Q: The target is a CENP-V/GFA domain-containing protein from Mucorales, with this sequence: MSSTTPLKGSCLCGNVKLTLKGNPVKVMTCYCVHCQKSGSAPYQTNAIFPTDQIEIDDPQGFIKMYSVPKEEVNSGFEKQKYFCSNCGCPLFNRPMKHQGTKTVVKTGILDAPAGSGIPGSDVLKPAVEIFTKDRASYVAPIEGCAQFEKAA

The starting binder is an antibody Fv: VH: QVQLVQSGAEVKKPGSSVKVSCKASGGTFSEYALSWVRQAPGQGLEYLGYINLNSFITRYNQKFKGRVTITADKSTSTAYMELSSLRSEDTAVYYCARVNLEERDGWLFAYWGQGTMVTVSS VL: DVVMTQSPLSLPVTLGQPASISCRSSQSVVNINGDNALYWFQQRPGQSPRRLIYKASDRASGVPDRFSGSGSGTDFTLKISRVEAEDVGVYYCMQLEDGPITFGQGTKLEIK

Co-folded model of the target and the binder:
């Protein structure tokens, strides 16, 4: 994993852009119901960054936030889910457990690095899988990832 | 139809701060960006930054090095731009501008305020 | 920052004649979807700017069809097919594809 070149991400319509600096704290694939519903997919792969290492460019103001109240979150803390209102693309979450100092980026929004020959989704690979108790029966575990039935 | 009404002209001394308001009427306040642009006398347009009126995420033109702060108050449908450590070259007309929601295009700078003249002189 | 360069900076035109304004960006302003993130604005004397063109070629609502935009990538043109007295003002191109939003220097259109 290269740590010297900032990573770029964007929503489906391209109006929202992210620049991610430095290395993520952790990269994990999550099978929980919130991740499944949020992405309309069997899972989401998340990269956790310090919030101050993320630059967000949204000059038209398309990012909207949906608040998951603390009573509905496993951690017991509000979770703020951010998405592009123009194209619907889920972008990142800010769990309030860390008072907004951590931002959980959906790795599916990463752009393919120029000249790399790999898709953006391959730029940050997960090391762990969490909430595997909710994994769909047709989805195989990722080889080499640590497996956790609930949070790690 | 969206209308943007800005606060009145201001005369300021170097080193002080100014806070310009932009009150919106018509349309939905809590969506999309509100941006600030300035124009020094006889000069072109210069972008200051924006605030996302839903998420309150902001981004500023790096040229201003943290001297600019953009905020919004949903309850009064008003956005603010504060510029600190004023210099004579900050003398300009300051405009707020918004996206046009009705055309579905997300079209930037569709609606402009009338402008606020800020004069910085000793 | 993306530098936007307009030419000419001053454009005297006879009423009823065409006018053409060039805008060049220091890098491509084409977004990931292939759209040109290039806008044109008009500022009449004593007024706030108003939008004319977005996506390099699409006229904003209420803009007369004598205004047209063209170009792609780094080279863009605003044309007025027949200049009218109300067209006097300063015209700006603007990009929003990369970095902070940046404007061209402006082109002052005058009736000679």
């Amino acid at each position: 994993m290269s740590s010297t070149t900032p990573l770029k991400g964007s929503c489906l319509c391209g109006n929202v852009k992210l620049t991610l600096k430095g290395n993520p704290v952790k990269v994990m694939t999550c099978y929980c119901v919130h991740c499944q519903k949020s992405g309309s997919a069997p899972y989401q792969t998340n990269a956790i960054f310090p919030t101050d290492q993320i630059e967000i460019d949204d000059p038209q103001g398309f990012i909207k936030m949906y608040s998951v109240p603390k009573e509905e979150v496993n951690s017991g803390f509000e979770k703020q889910k951010y998405f592009c209102s123009n194209c619907g693309c889920p972008l990142f979450n800010r769990p309030m457990k860390h008072q907004g100092t951590k931002t959980v980026v959906k790795t599916g929004i990463l752009d393919a690095p120029a000249g790399s020959g790999i898709p953006g989704s391959d730029v940050l690979k997960p090391a762990v899988e969490i909430f595997t108790k909710d994994r769909a029966s047709y989805v195989a575990p990722i080889e080499g990832c640590a497996q956790f039935e609930k949070a790690a | 139809q969206v209308q943007l009404v800005q606060s009145g002209a201001e005369v300021k001394k170097p080193g002080s701060s100014v806070k310009v308001s932009c009150k919106a009427s018509g349309g939905t306040f809590s969506e999309y960006a509100l941006s600030w642009v300035r124009q020094a006398p006889g000069q072109g347009l210069e972008y200051l930054g924006y605030i996302n009126l839903n998420s309150f995420i902001t981004r500023y033109n790096q040229k201003f090095k943290g001297r600019v702060t953009i905020t919004a108050d949903k309850s009064t449908s008003t956005a603010y731009m504060e510029l600190s450590s004023l210099r004579s070259e900050d003398t300009a007309v300051y405009y707020c501008a918004r996206v046009n929601l009705e055309e579905r295009d997300g079209w930037l700078f569709a609606y402009w305020g009338q402008g606020t003249m800020v004069t910085v002189s000793s | 920052d993306v530098v936007m360069t307009q030419s000419p900076l001053s454009l005297p035109v006879t009423l009823g004649q065409p006018a053409s304004i060039s805008c060049r960006s220091s890098q491509s302003v084409v977004n990931i979807n292939g759209d040109n993130a290039l806008y044109w604005f008009q500022q009449r004397p004593g007024q706030s700017p108003r939008r004319l063109i977005y996506k390099a070629s699409d006229r904003a609502s209420g803009v007369p069809d004598r205004f047209s935009g063209s170009g792609s990538g780094t080279d863009f043109t605003l044309k007025i097919s027949r200049v009218e007295a109300e067209d006097v003002g300063v015209y700006y191109c603007m990009q929003l594809e990369d970095g902070p939003i940046t404007f061209g220097q402006g082109t002052k259109l005058e009736i000679k």

Where do they meet?

A: Mainly along the target's E55 to M65, where two strands flank the D58 to F62 loop. The target's Y82, C13 and K17 also take part. Numbering is sequential along each chain, and binder residues are marked VH or VL. All structures and outcomes here are computed predictions, with no binding measurements behind them.

Q: What does VL N31→H do?

A: VL N31, in CDR-L1, has no steady contact with the target. The candidate scores far below the start, and no reliable complex is predicted. Contacts don't explain this, though the asparagine may help shape its loop.

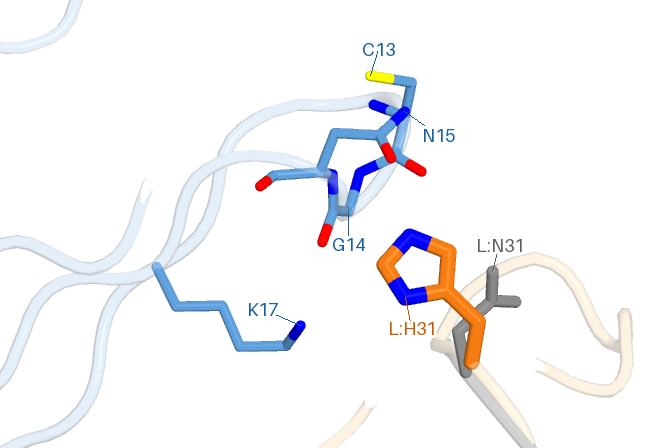
VL N31→H overlaid on the earlier pose near target C13, G14, N15 and K17, with the old side chain gray, the new one orange and target residues blue. Each close-up shows one of several predicted models, with close polar atoms joined by dashes; only those that persist from model to model count as bonds in the text.

Q: And VH N52→F?

A: In CDR-H2, VH N52 hydrogen-bonds to target D58 and the backbone of G61 and I63, and rests against G61. Predicted affinity falls sharply, leaving the binder's placement uncertain. Phenylalanine cannot make those bonds and is probably too bulky here.

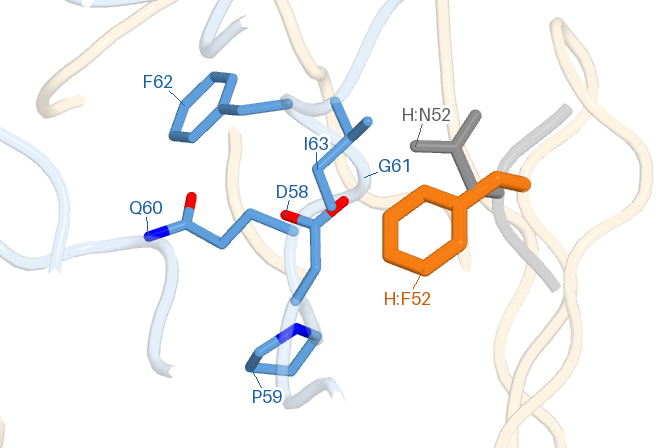
VH N52→F overlaid on the earlier pose beside target D58 through I63.

Q: What about VL Y39→L?

A: This CDR-L1 tyrosine only grazes target Q60. The edit is computed to be strongly unfavorable, with no dependable binding mode. So faint a contact hardly explains that; perhaps the ring supports neighboring binder loops.

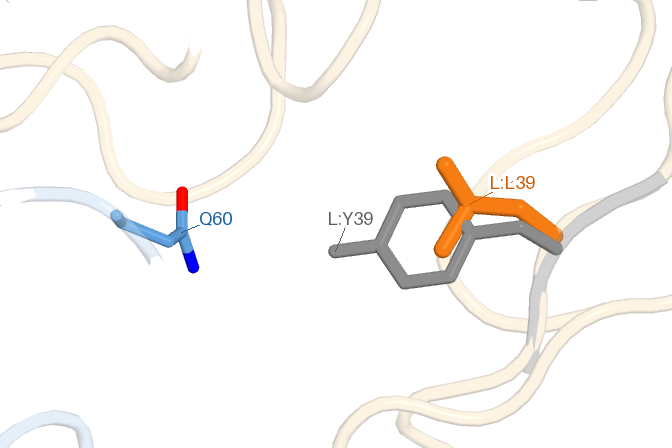
VL Y39→L overlaid on the earlier pose near target Q60.

Q: How does VH S55→T fare?

A: VH S55, in CDR-H2, brushes target I63 and Y82. Predicted affinity rises, making this candidate the current lead. Threonine packs against I63, K64 and Y82, although VH I57 loses touch with I63. The added methyl group probably fills space that serine leaves open.

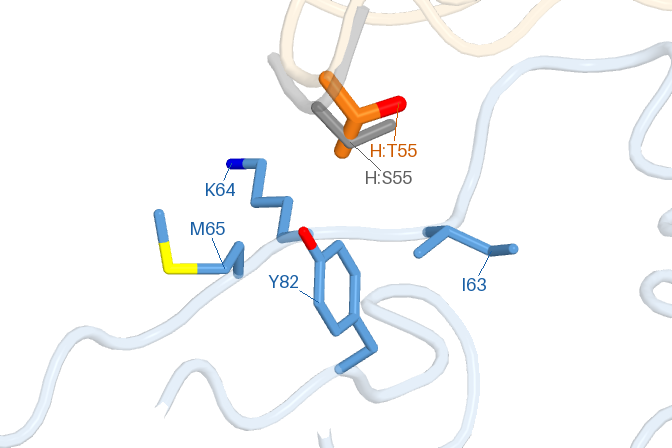
VH S55→T with target I63, K64, M65 and Y82.

Q: What happens with VL G99→M?

A: This CDR-L3 glycine scarcely reaches target D57. The candidate scores above the current lead and replaces it. Methionine lies against target D57 and P59, while VH R59 gains packing with target E55, and VL L96 with P59. A long side chain likely covers surface that glycine cannot.

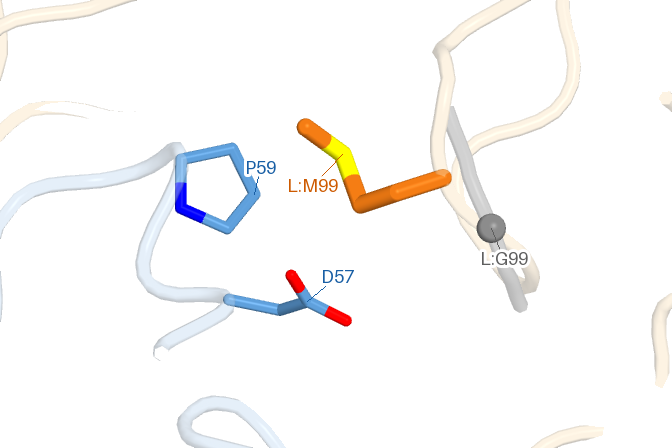
VL G99→M with target D57 and P59.

Q: And VH Y50→F?

A: In the current lead, this CDR-H2 tyrosine hydrogen-bonds to the target backbone at I56 and D58 and presses against D58 and P59. Predicted affinity decreases steeply, and the complex cannot be modelled with confidence. Only the hydroxyl is removed, suggesting that its hydrogen bonds anchor the interface.

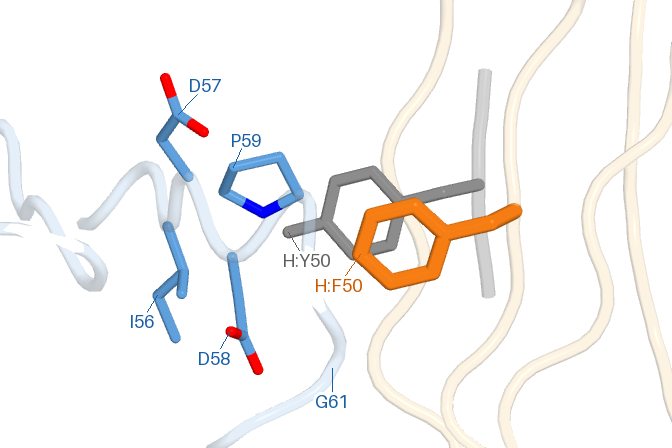
VH Y50→F with target I56, D57, D58, P59 and G61.

Q: What about VH Y50→W?

A: This replaces the same tyrosine, with its backbone bonds and packing. The candidate scores far below the current lead and has no trustworthy placement. Tryptophan can donate a hydrogen bond, but its larger ring probably puts the donor in an unsuitable spot.

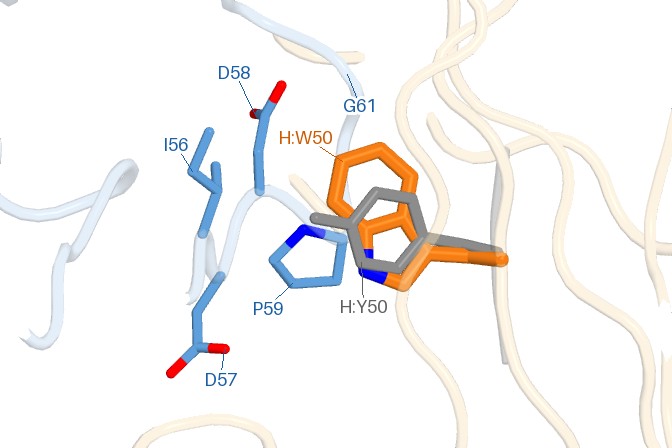
VH Y50→W overlaid on the earlier pose near target I56 through P59 and G61.

Q: What does VL L96→F do?

A: VL L96, in CDR-L3, sits against target P59. Predicted affinity is about unchanged, so leucine stays. Phenylalanine gives up P59 and only skims target Q60, suggesting that this position's contact contributes little.

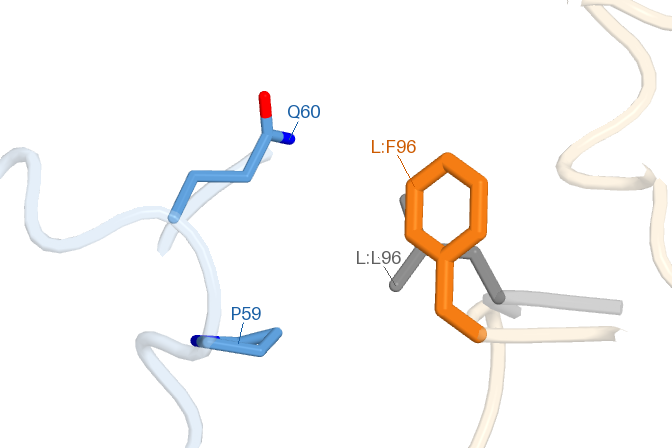
VL L96→F with target P59 and Q60.

Q: How about VH Y32→G?

A: This CDR-H1 tyrosine leans on target F62. The edit is computed to be favorable and joins the current lead. Glycine forms a backbone-to-backbone hydrogen bond with target G61, while VL L96 loses its packing with target P59. Removing the ring may let the binder's backbone approach more closely.

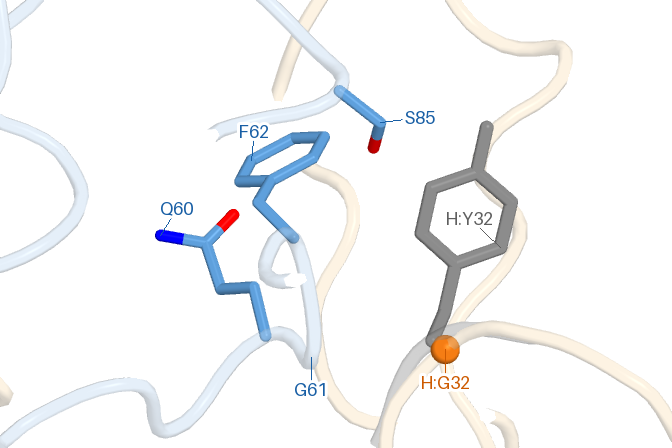
VH Y32→G with target Q60, G61, F62 and S85.

Q: And VH L101→T?

A: VH L101, in CDR-H3, contacts target F62. The candidate scores about level with the current lead and is not carried forward. Threonine makes no lasting target contact, so the leucine's packing appears dispensable.

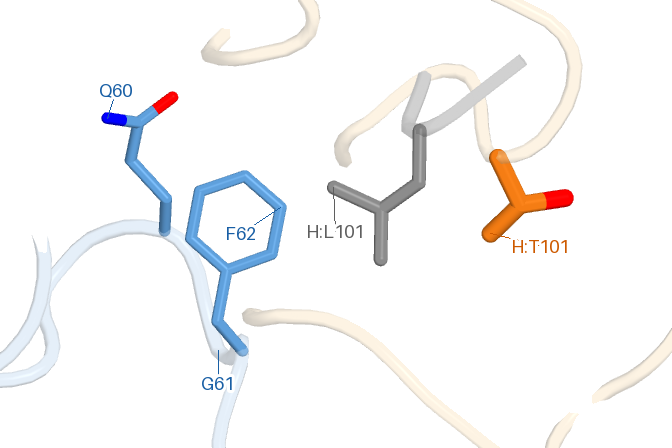
VH L101→T with target Q60, G61 and F62.

Q: What happens with VL M99→Y?

A: The methionine covers target D57 and P59. Predicted affinity holds steady, and methionine stays. Tyrosine packs against D57 alone, and VH R59 shifts its packing from target E55 to D57. Having enough side chain to reach D57 may matter more than its exact shape.

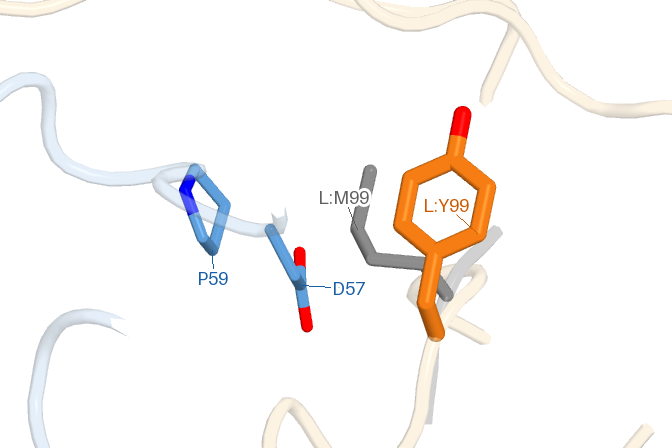
VL M99→Y with target D57 and P59.

Q: How does VH W107→N fare?

A: This CDR-H3 tryptophan rests on target Q60 and F62. The edit is computed to be roughly neutral and is not kept. Asparagine packs against Q60 and hydrogen-bonds to it, but VH G32 loses its bond to target G61, and VH L101 its contact with F62. The new polar contact may offset those losses.

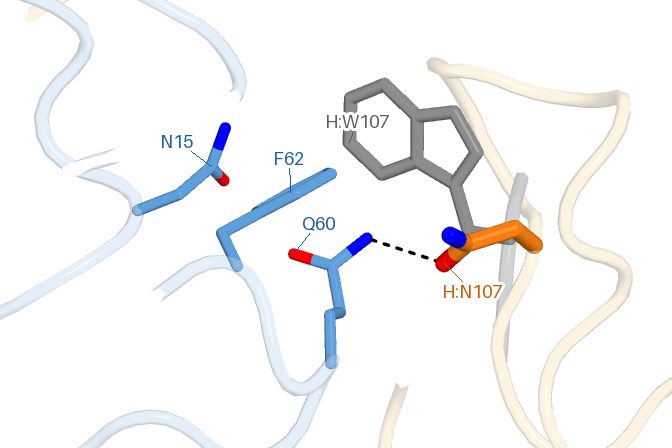
VH W107→N with target N15, Q60 and F62.

Q: What about VL E97→D?

A: VL E97, in CDR-L3, holds target K17 through a salt bridge and a hydrogen bond from its own backbone. Predicted affinity hardly moves, so glutamate remains. Aspartate keeps the same interactions, suggesting that the flexible lysine accommodates either acid.

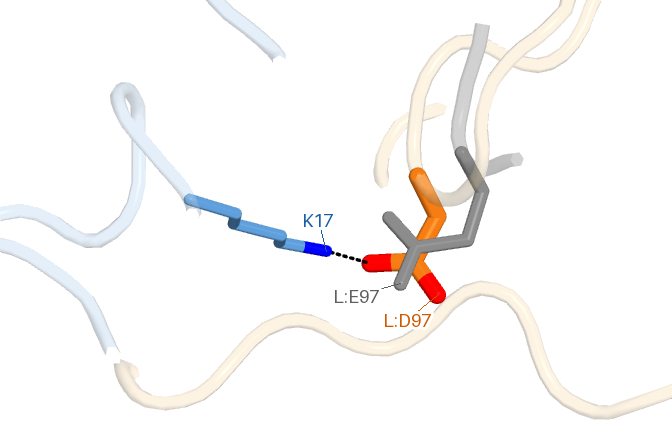
VL E97→D with target K17.

Q: And VH Y50→K?

A: The tyrosine still bonds to the target backbone at I56 and D58 and packs against D58 and P59. Predicted affinity falls, though less than with phenylalanine or tryptophan, and tyrosine stays. Lysine retains only the bond to D58. VH G32 and VH N52 also lose contact with target G61, and VL M99 with P59. The amine probably stands in partly for the hydroxyl, without replacing the ring's packing.

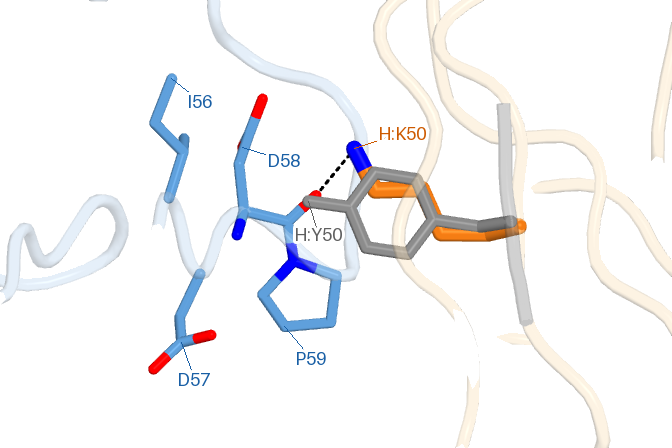
VH Y50→K with target I56, D57, D58 and P59.

Q: What does VH T55→I do?

A: The threonine nestles against target I63, K64 and Y82. The candidate scores about even with the current lead, which stands. Isoleucine keeps those contacts and adds target M65, but VH N54 loses its bond to the M65 backbone, and VH I57 its packing with Y82. Either branched side chain seems to fill the space, with extra bulk perhaps displacing neighbors.

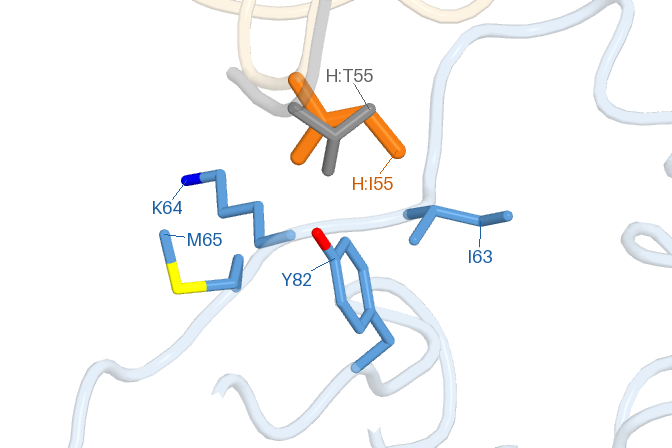
VH T55→I with target I63, K64, M65 and Y82.

Q: Which design ranks highest overall?

A: The one carrying VH Y32→G, VH S55→T and VL G99→M. It scores far above the start, and its interface is predicted with confidence. Its sequence is: VH: QVQLVQSGAEVKKPGSSVKVSCKASGGTFSEGALSWVRQAPGQGLEYLGYINLNTFITRYNQKFKGRVTITADKSTSTAYMELSSLRSEDTAVYYCARVNLEERDGWLFAYWGQGTMVTVSS VL: DVVMTQSPLSLPVTLGQPASISCRSSQSVVNINGDNALYWFQQRPGQSPRRLIYKASDRASGVPDRFSGSGSGTDFTLKISRVEAEDVGVYYCMQLEDMPITFGQGTKLEIK

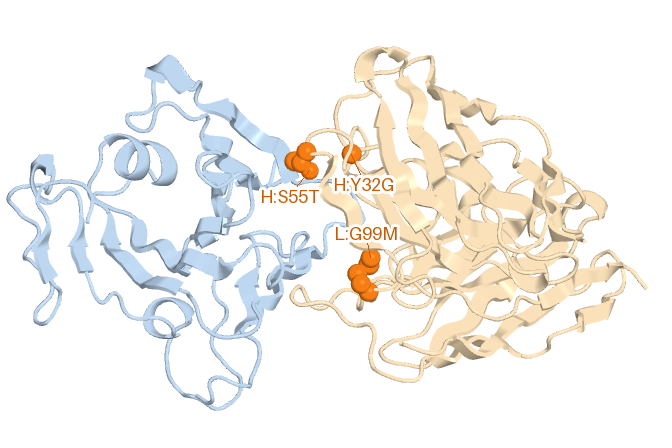
The whole final complex, with the target pale blue, the binder pale orange and side chains that differ from the start as orange spheres.

Q: What does this target want from a binder?

A: The predictions favor well-placed hydrogen bonds to the target backbone in and around the D58 to F62 loop. Tyrosine at VH 50 and asparagine at VH 52 appear central, while glycine at VH 32 joins VH A33 in bonding backbone to backbone.

Around that core, they favor a branched side chain at VH 55 against target I63, K64 and Y82, and a sizeable one at VL 99 against target D57. Either acid at VL 97 pairs with target K17. Modelled salt bridges also link VH R59 to target E55 and D57, and VH E31 to target K64, though no edit tests them. VH 101, VH 107 and VL 96 tolerate the replacements tried.

The predictions argue against losing the hydroxyl or ring of VH Y50, putting a bulky nonpolar group at VH 52, or assuming that VL N31 and VL Y39 are free to change because they make little contact with the target.